The target is hydroxyacyl-thioester dehydratase type 2, mitochondrial-like, from Bemisia tabaci.

Target sequence: MLKLFKSCYRNHGDKTVKFLNSTAKMIHLQVGQTVTIKRTVTQAVLEQFMKISGDCNEVHMQKPALVHGALLNSFVSAVIGTRLPGHGTLLLGQNLRFPNPCYLGEEITIVVTIESVKKIVVCSFNCSVIDDINSPKAVLTGTAKLLCKS

Starting minibinder: MTVLERLLELLENPTPETVPEIQALIEQFKREKTEDVVVMLNPNPDGTVDGEIEHGDDRYRFSFQV

Predicted structure:
């Protein structure tokens, strides 16, 4: 609990920003803005998600174990709520698709992109993995409608 | 030299000649297995790109002209 709490605070308002060049600016919410992060679902993470959610569907315990679609969406939620647009953002709605399965141990690349900035902010998101032939495949795609703190 | 080290080096003094390499290195991050890196990019209508890279406890802010 303390470790999770500190991790969330470290990602919020960290003042250790180093400006690499003289034209570097404050980043403000704008159309086309993206964040890219990576996650890997370990056995321990999968087990904790089954415990938290109660979703113990046998497909999540098979070999190879299927990662919950909801767990993938929780990574999108974390980006939205802590990175882009960031703290204070309310999720009003989502459209989700799961084009391909994601399996335990696969490294997931998560990209969130701002599509429009009005009273309601719209973002798109993509979670992808690299398949057996070293080719990317989407495991979660969608859009979200957001109310951002001004 | 790692991808990140090269990228940070180029971002200290970007030039029109190095911008294609900067962009290629950023795309390479999207493909590499590195959990500790967060990349944020904000392309502007005037052709500048403002960005931030977070690696561990370090956060790097930069800008370059496309």
């Amino acid at each position: 609990m303390l470790k999770l709490f500190k991790s969330c605070y470290r990602n919020h308002g960290d003042k250790t920003v180093k400006f690499l060049n003289s034209t570097a600016k404050m980043i403000h919410l704008q159309v086309g803005q993206t964040v890219t992060i990576k996650r890997t679902v370990t056995q321990a993470v999968l087990e904790q998600f089954m415990k938290i959610s109660g979703d113990c569907n046998e497909v999540h315990m098979q070999k190879p174990a299927l990662v919950h679609g909801a767990l993938l969406n929780s990574f999108v939620s974390a980006v939205i709520g802590t990175r882009l647009p960031g703290h204070g953002t309310l999720l009003l709605g989502q459209n989700l698709r799961f084009p391909n399965p994601c399996y335990l141990g696969e490294e997931i690349t998560i990209v969130v992109t701002i599509e429009s900035v009005k009273k309601i902010v719209v973002c798109s998101f993509n979670c992808s993995v690299i398949d057996d032939i070293n080719s990317p495949k989407a495991v979660l795609t969608g859009t979200a409608k957001l109310l951002c703190k001004s | 030299m790692t991808v990140l080290e090269r990228l940070l080096e180029l971002l200290e003094n970007p030039t029109p000649e190095t911008v294609p390499e900067i962009q290629a290195l950023i795309e390479q991050f999207k493909r590499e297995k590195t959990e500790d890196v967060v990349v944020m990019l904000n392309p502007n209508p005037d052709g500048t790109v403002d960005g931030e890279i977070e690696h561990g406890d370090d956060r790097y802010r930069f800008s370059f002209q496309v």

All structures and binding effects described here are computed, not measured.

## Variant 1

The binder's lysine 30 goes to leucine and arginine 61 to tyrosine. Lys30, in helix 2, grazes target Thr36, Lys38 and Thr109. Arg61, in strand 3, pairs its backbone with target Lys18 and Leu20 and lies against Phe19.

The variant is predicted to bind less strongly than the baseline, here the starting design. It has no reliable pose, so the loss cannot be traced to either edit.

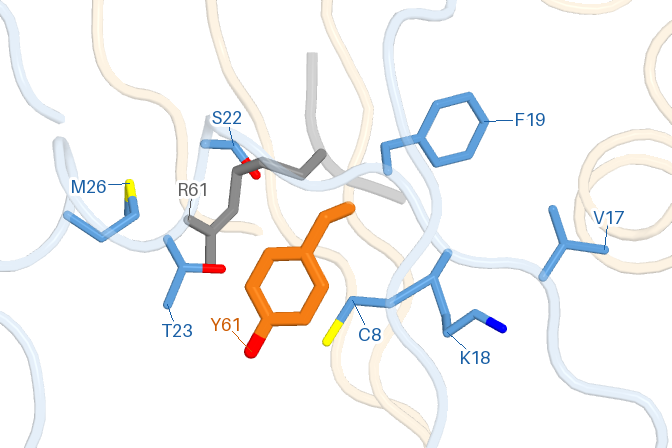
Arginine 61 to tyrosine near target Lys18 and Phe19, with the old side chain gray, the new one orange and target residues blue. These views use one predicted model apiece and draw its polar contacts as dashes; a bond that most other predictions lack is treated as absent in the text.

## Variant 2

Glycine 51, in binder strand 2, goes to asparagine. The glycine only brushes target Ile27.

After this edit, the binder is expected to hold the target more loosely than the baseline does. Its placement is uncertain, but a polar side chain may fit poorly where there was none.

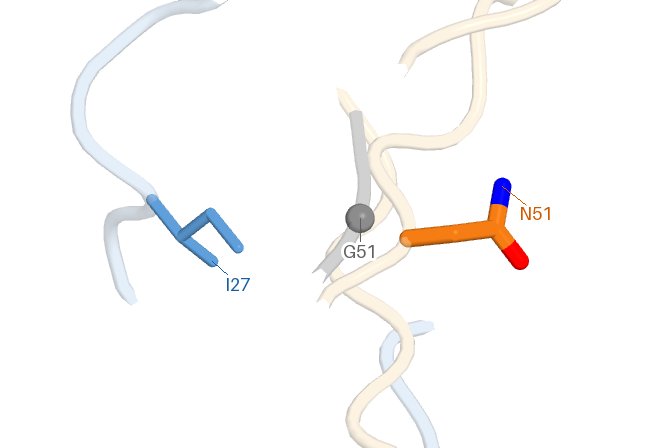
Glycine 51 to asparagine beside target Ile27, overlaid on the baseline pose.

## Variant 3

The binder's valine 39 goes to threonine and tyrosine 60 to tryptophan. Val39, in strand 1, pairs with the backbone of target Thr36, while Tyr60 rests on target Lys18 and Leu20.

Affinity is estimated to be lower than the baseline's. No dependable pose emerges to show which edit is responsible.

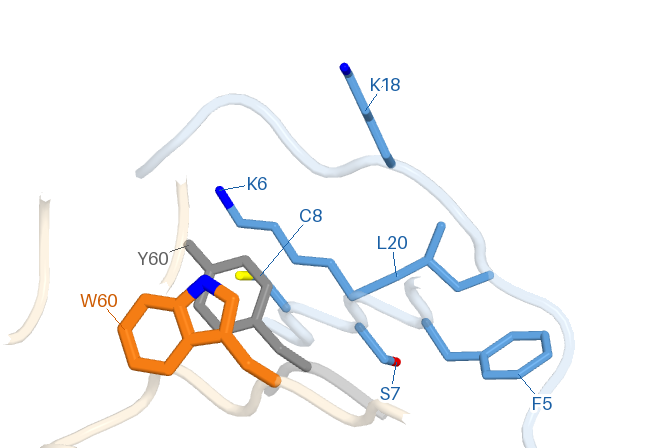
Tyrosine 60 to tryptophan near target Lys18 and Leu20.

## Variant 4

Leucine 11, in binder helix 1, goes to alanine. The leucine sits against target Leu20, and its backbone hydrogen-bonds to Asn21.

Modelled binding is weaker than the baseline's, with the pose unresolved. Alanine is probably too short to cover Leu20 as leucine does.

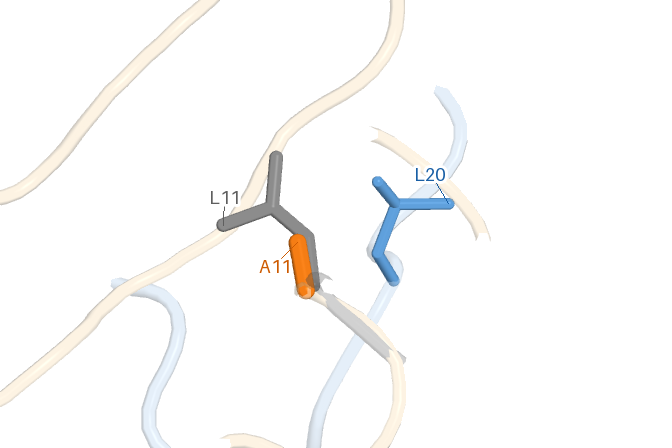
Leucine 11 to alanine beside target Leu20, overlaid on the baseline pose.

## Variant 5

The binder's glutamate 54 goes to tyrosine, arginine 61 to valine and phenylalanine 62 to serine. Glu54 forms a salt bridge with target Arg83, Arg61 pairs with target Lys18 and Leu20, and Phe62 covers Leu20.

The predicted hold is looser than the baseline's, and no pose is trustworthy. Giving up a charge pair or an aromatic contact could each be costly, but the edits are not separated.

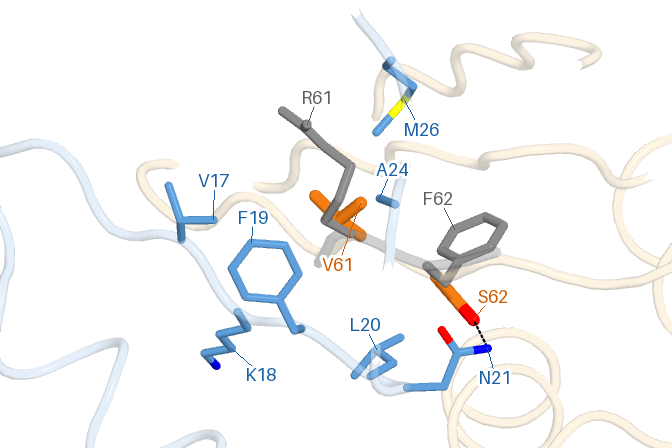
Arginine 61 to valine and phenylalanine 62 to serine near target Phe19 and Leu20.

## Variant 6

In binder strand 3, phenylalanine 62 goes to alanine and serine 63 to tyrosine. Phe62 contacts target Leu20; Ser63 touches target Thr23 and hydrogen-bonds through its backbone to Asn21.

Estimated affinity falls below the baseline's, without a clear pose. Uncovering Leu20 and crowding Thr23 are both plausible causes.

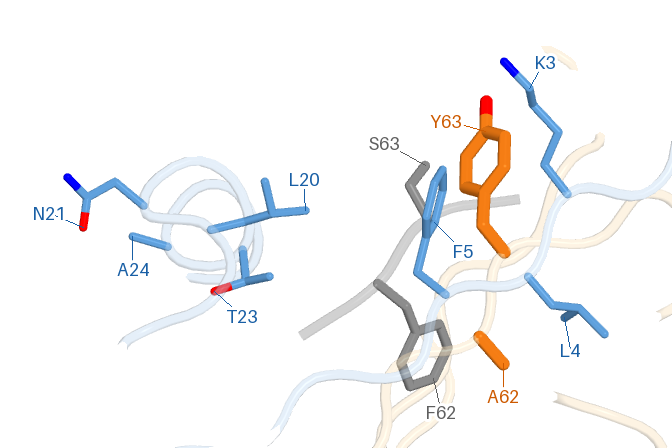
Phenylalanine 62 to alanine and serine 63 to tyrosine near target Leu20, Asn21 and Thr23.

## Variant 7

The binder's serine 63 goes to alanine. The serine lies against target Thr23, its backbone bonded to Asn21.

The variant is predicted to bind more strongly than the baseline and takes its place. Ala63 keeps the same contacts, so they do not explain the gain. Perhaps a small side chain suits this spot, and dropping the hydroxyl avoids burying an unpaired polar group.

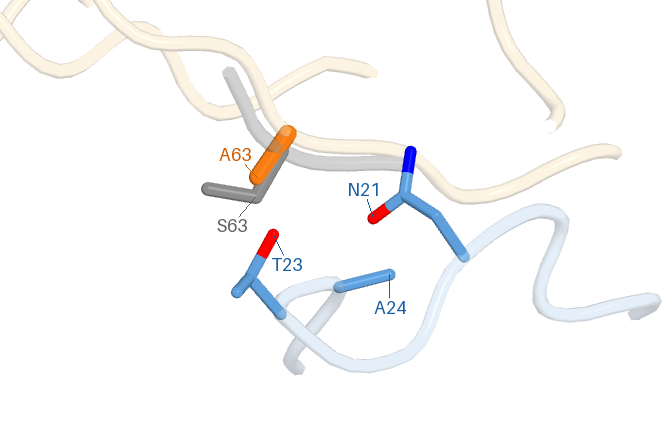
Serine 63 to alanine beside target Asn21, Thr23 and Ala24.

## Variant 8

The binder's methionine 40 goes to tryptophan and arginine 61 to phenylalanine. Met40, in strand 1, touches target Ile27, Gln33 and Val35. Besides its strand pairing, Arg61 in this baseline contacts target Val17, Phe19 and Lys25 through Ile27, hydrogen-bonding to the Lys25 backbone.

The binder is expected to hold on far more loosely than the baseline does, and it finds no convincing pose. Rigid rings may fit badly where flexible chains lay, though neither edit is tested alone.

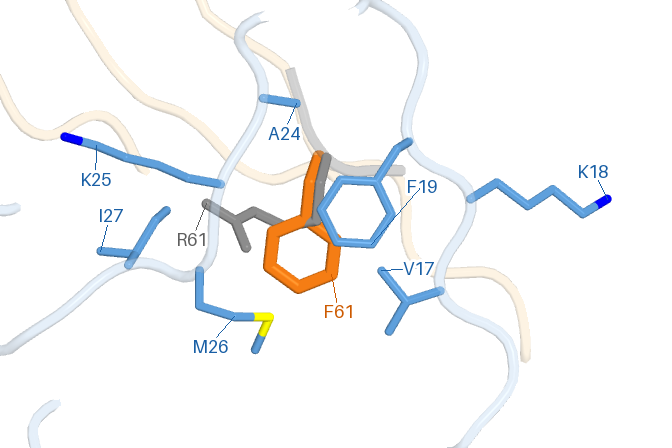
Arginine 61 to phenylalanine near target Phe19, Lys25 and Met26, overlaid on the baseline pose.

## Variant 9

The binder's lysine 33 goes to methionine, leucine 41 to isoleucine and tyrosine 60 to tryptophan. Lys33, in a loop, touches target Glu107 and bonds to it through its backbone. Leu41 pairs with target Thr34, and Tyr60 rests on target Lys18 and Leu20.

Affinity is estimated to be far higher than the baseline's, and all three edits carry forward. Met33 lies across target Thr36, Ile37 and Lys38, while Ile41 and Trp60 keep their predecessors' contacts. The backbones of binder Lys30 and Arg31 now bond to target Lys38, and binder Glu54 gains a salt bridge with target Lys15.

Methionine plausibly suits this patch by offering nonpolar surface without a positive charge beside Lys38, and isoleucine favors strands, but the credit is shared. Trp60, also present in variant 3, is evidently tolerable here.

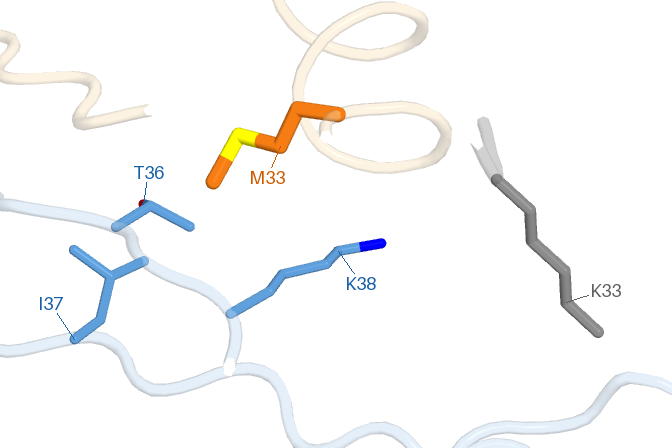
Lysine 33 to methionine near target Thr36, Ile37 and Lys38, with the old binder overlaid on the new pose.

## Variant 10

Arginine 31, in binder helix 2, goes to lysine. Its backbone hydrogen-bonds to target Lys38.

The variant is computed to bind about as strongly as the baseline, which stays unchanged. Lys31 makes the same bond, as is reasonable for a main-chain contact and an edit that preserves charge.

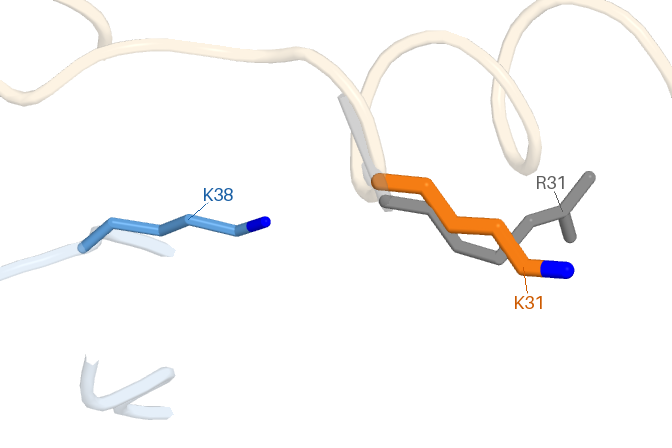
Arginine 31 to lysine beside target Lys38.

## Variant 11

The binder's methionine 40 goes to arginine and arginine 61 to valine. Met40 touches target Gln33 and Val35. Arg61 pairs with target Lys18 and Leu20, contacts Val17, Phe19, Met26 and Ile27, and bonds to the Lys25 backbone.

The predicted hold is tighter than the baseline's, so both edits are kept. Arg40 adds contact with target Ile27 and a hydrogen bond to the Arg83 backbone. Val61 preserves the pairing and nestles against target Phe19, Ala24 and Lys25. Binder Glu52 now engages target Ile27, and binder Arg59 pairs with target Thr16, although the Glu54 bridge to target Lys15 and the Pro43 contact with target Gly32 disappear.

Arginine's reach and valine's preference for strands may both help. The result also suggests that the loss in variant 5 came from its other edits or their context.

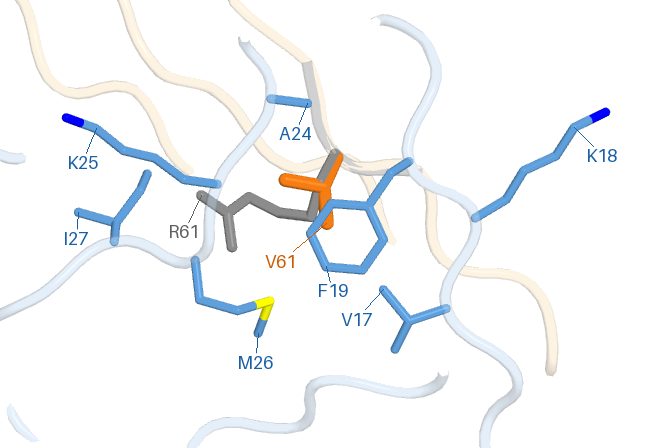
Arginine 61 to valine near target Phe19, Ala24 and Lys25.

## Variant 12

The binder's leucine 11 goes to serine, glutamate 35 to valine and arginine 59 to glutamate. Leu11 contacts target Leu20 and Asn21. Glu35, in a loop, lies along target Lys38 and Arg39 and hydrogen-bonds to Thr40. Arg59, in strand 3, pairs with target Thr16 and Lys18 and touches Val17.

Estimated affinity is lower than the baseline's, and the binder shifts position. Ser11 makes no lasting contact, Val35 loses the Thr40 bonds, and Glu59 gives up its pairing, only skimming target Lys3 and Leu4. Any of these losses could contribute.

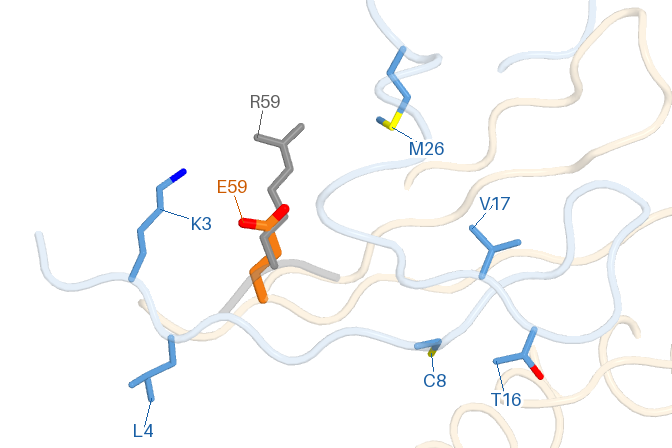
Arginine 59 to glutamate near target Lys3, Leu4, Thr16 and Val17.

## Variant 13

The binder's arginine 59 goes to methionine. The arginine lies against target Val17 and pairs with Thr16 and Lys18.

Modelled binding is far weaker than the baseline's. Yet Met59 retains those contacts and adds target His12, so the contacts do not account for the drop. Arginine's charge or polar tip may matter, which would also fit variant 12.

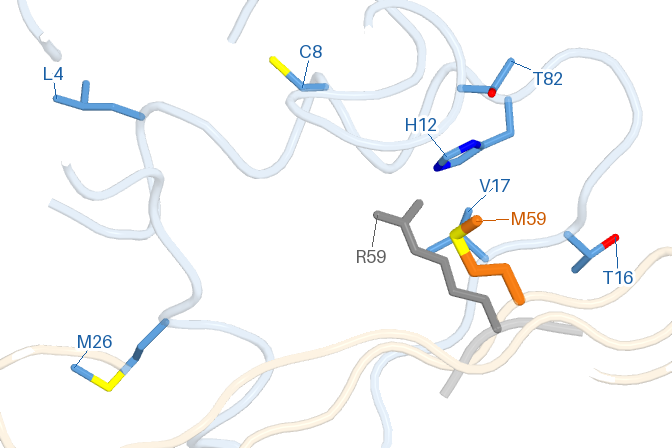
Arginine 59 to methionine near target His12, Thr16 and Val17.

## Variant 14

The binder's leucine 8 goes to alanine, glutamate 35 to glutamine and valine 38 to alanine. Leu8, in helix 1, grazes target Leu20. Glu35 contacts target Lys38, Arg39 and Thr40, and Val38, in strand 1, sits against target Ile37 and Arg83.

The binder is expected to hold on much more loosely than the baseline does. Ala8 touches target Phe5, Gln35 bonds only to the backbone of Thr40, and Ala38 no longer reaches Ile37. Binder Arg40 also leaves target Ile27 and Gln33. Thinner packing and the loss of a negative charge beside basic residues are likely contributors.

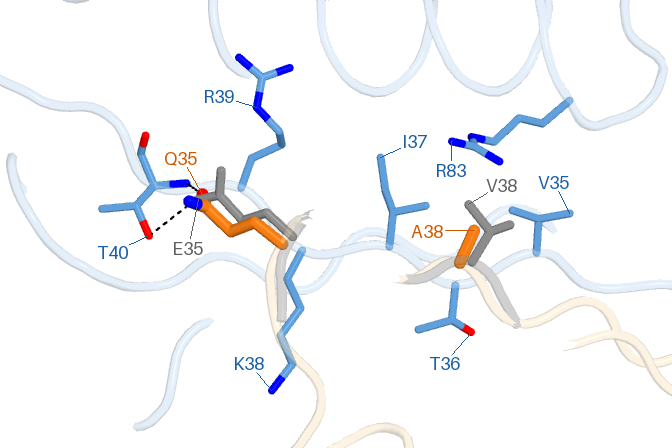
Glutamate 35 to glutamine and valine 38 to alanine near target Ile37, Lys38, Thr40 and Arg83.

## Variant 15

The binder's methionine 33 goes to serine. The methionine spans target Thr36, Ile37 and Lys38.

Affinity is estimated to be far below the baseline's, with no credible pose. This single edit shows that the prediction depends heavily on Met33, probably because a short polar side chain cannot cover the same surface.

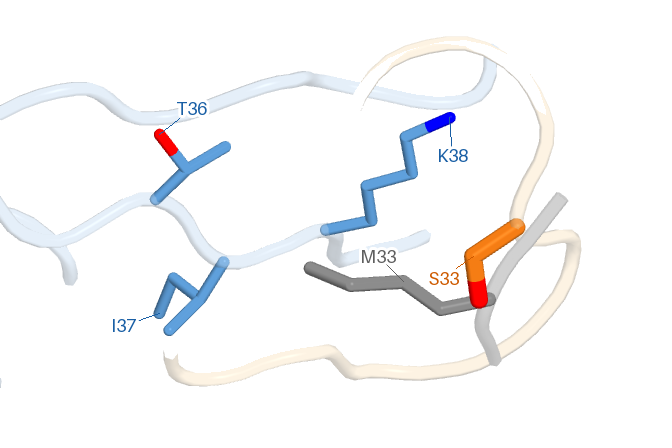
Methionine 33 to serine near target Thr36, Ile37 and Lys38.

## Variant 16

The binder's isoleucine 26 goes to leucine, threonine 34 to serine and valine 38 to threonine. Ile26, in helix 2, has no persistent target contact. Thr34, in a loop, brushes target Lys38, and Val38 meets target Ile37 and Arg83.

The variant is predicted to bind far less strongly than the baseline, and its pose is undetermined. Threonine may bring a hydroxyl against nonpolar Ile37, but the other edits could instead disturb the binder's fold.

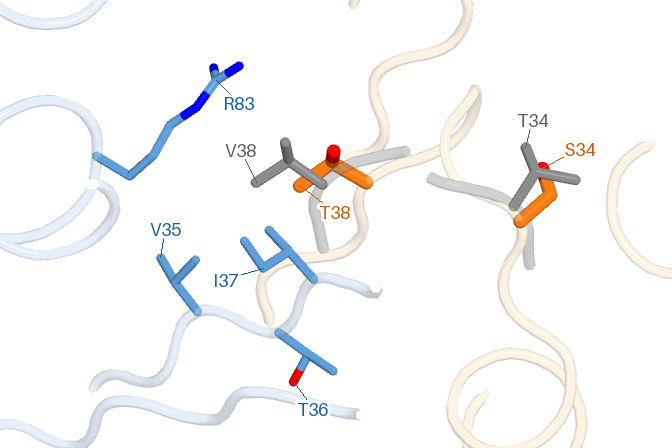
Threonine 34 to serine and valine 38 to threonine near target Ile37 and Arg83, overlaid on the baseline pose.

## Variant 17

The binder's isoleucine 41 goes to threonine and alanine 63 to lysine. Ile41 pairs with target Thr34, while Ala63 touches target Thr23 and bonds to Asn21.

The computed hold is far looser than the baseline's, and the binder moves. Thr41 keeps its pairing and adds a hydrogen bond to Thr34, but Lys63 has no stable contact, and binder Leu11 leaves target Leu20 and Asn21. Bulk at position 63 may dislodge this side of the interface, consistent with variant 6, though neither variant isolates it.

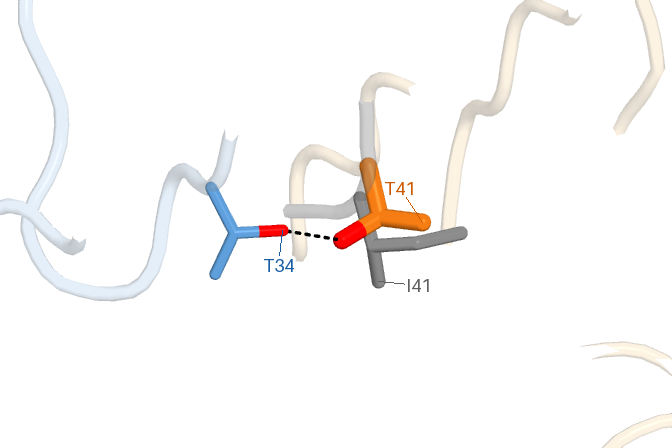
Isoleucine 41 to threonine beside target Thr34.

## What the target favors

The best design is variant 11, carrying Met33, Arg40, Ile41, Trp60, Val61 and Ala63. Its interface is modelled with confidence, and it is predicted to bind far more strongly than the starting design.

Final sequence: MTVLERLLELLENPTPETVPEIQALIEQFKREMTEDVVVRINPNPDGTVDGEIEHGDDRWVFAFQV

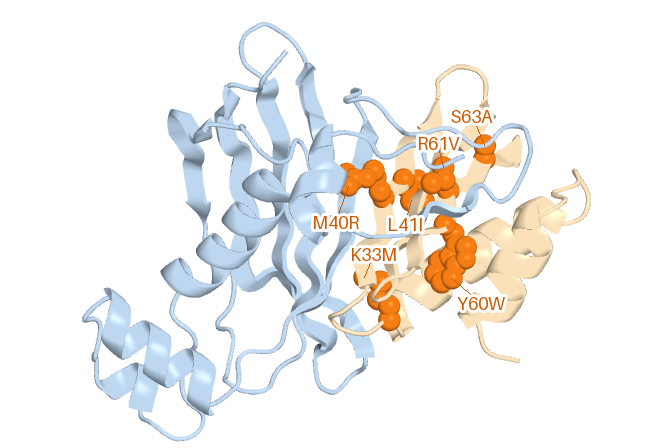
The final complex, with the target pale blue, the binder pale orange and side chains that differ from the start as orange spheres.

The predictions favor a binder that pairs backbones along two stretches of the target: Val39 and Ile41 with target Thr36 and Thr34, and Arg59 and Val61 with target Thr16, Lys18 and Leu20. Single edits give the firmest side-chain guidance, favoring methionine at binder position 33 over target Thr36 to Lys38, arginine at 59, alanine at 63 beside target Thr23, leucine at 11 against target Leu20, and glycine at 51. Position 31 accepts lysine or arginine.

Combined edits more tentatively favor aromatic residues at binder positions 60 and 62 around target Leu20, valine at 38 and 61, arginine at 40, and glutamates at 35 and 54 facing the target's basic residues. The predictions argue against shortening the nonpolar side chains at 11, 33, 38 and 62, replacing Arg59, putting rings at 40 or 61, and adding bulk at 51 or 63.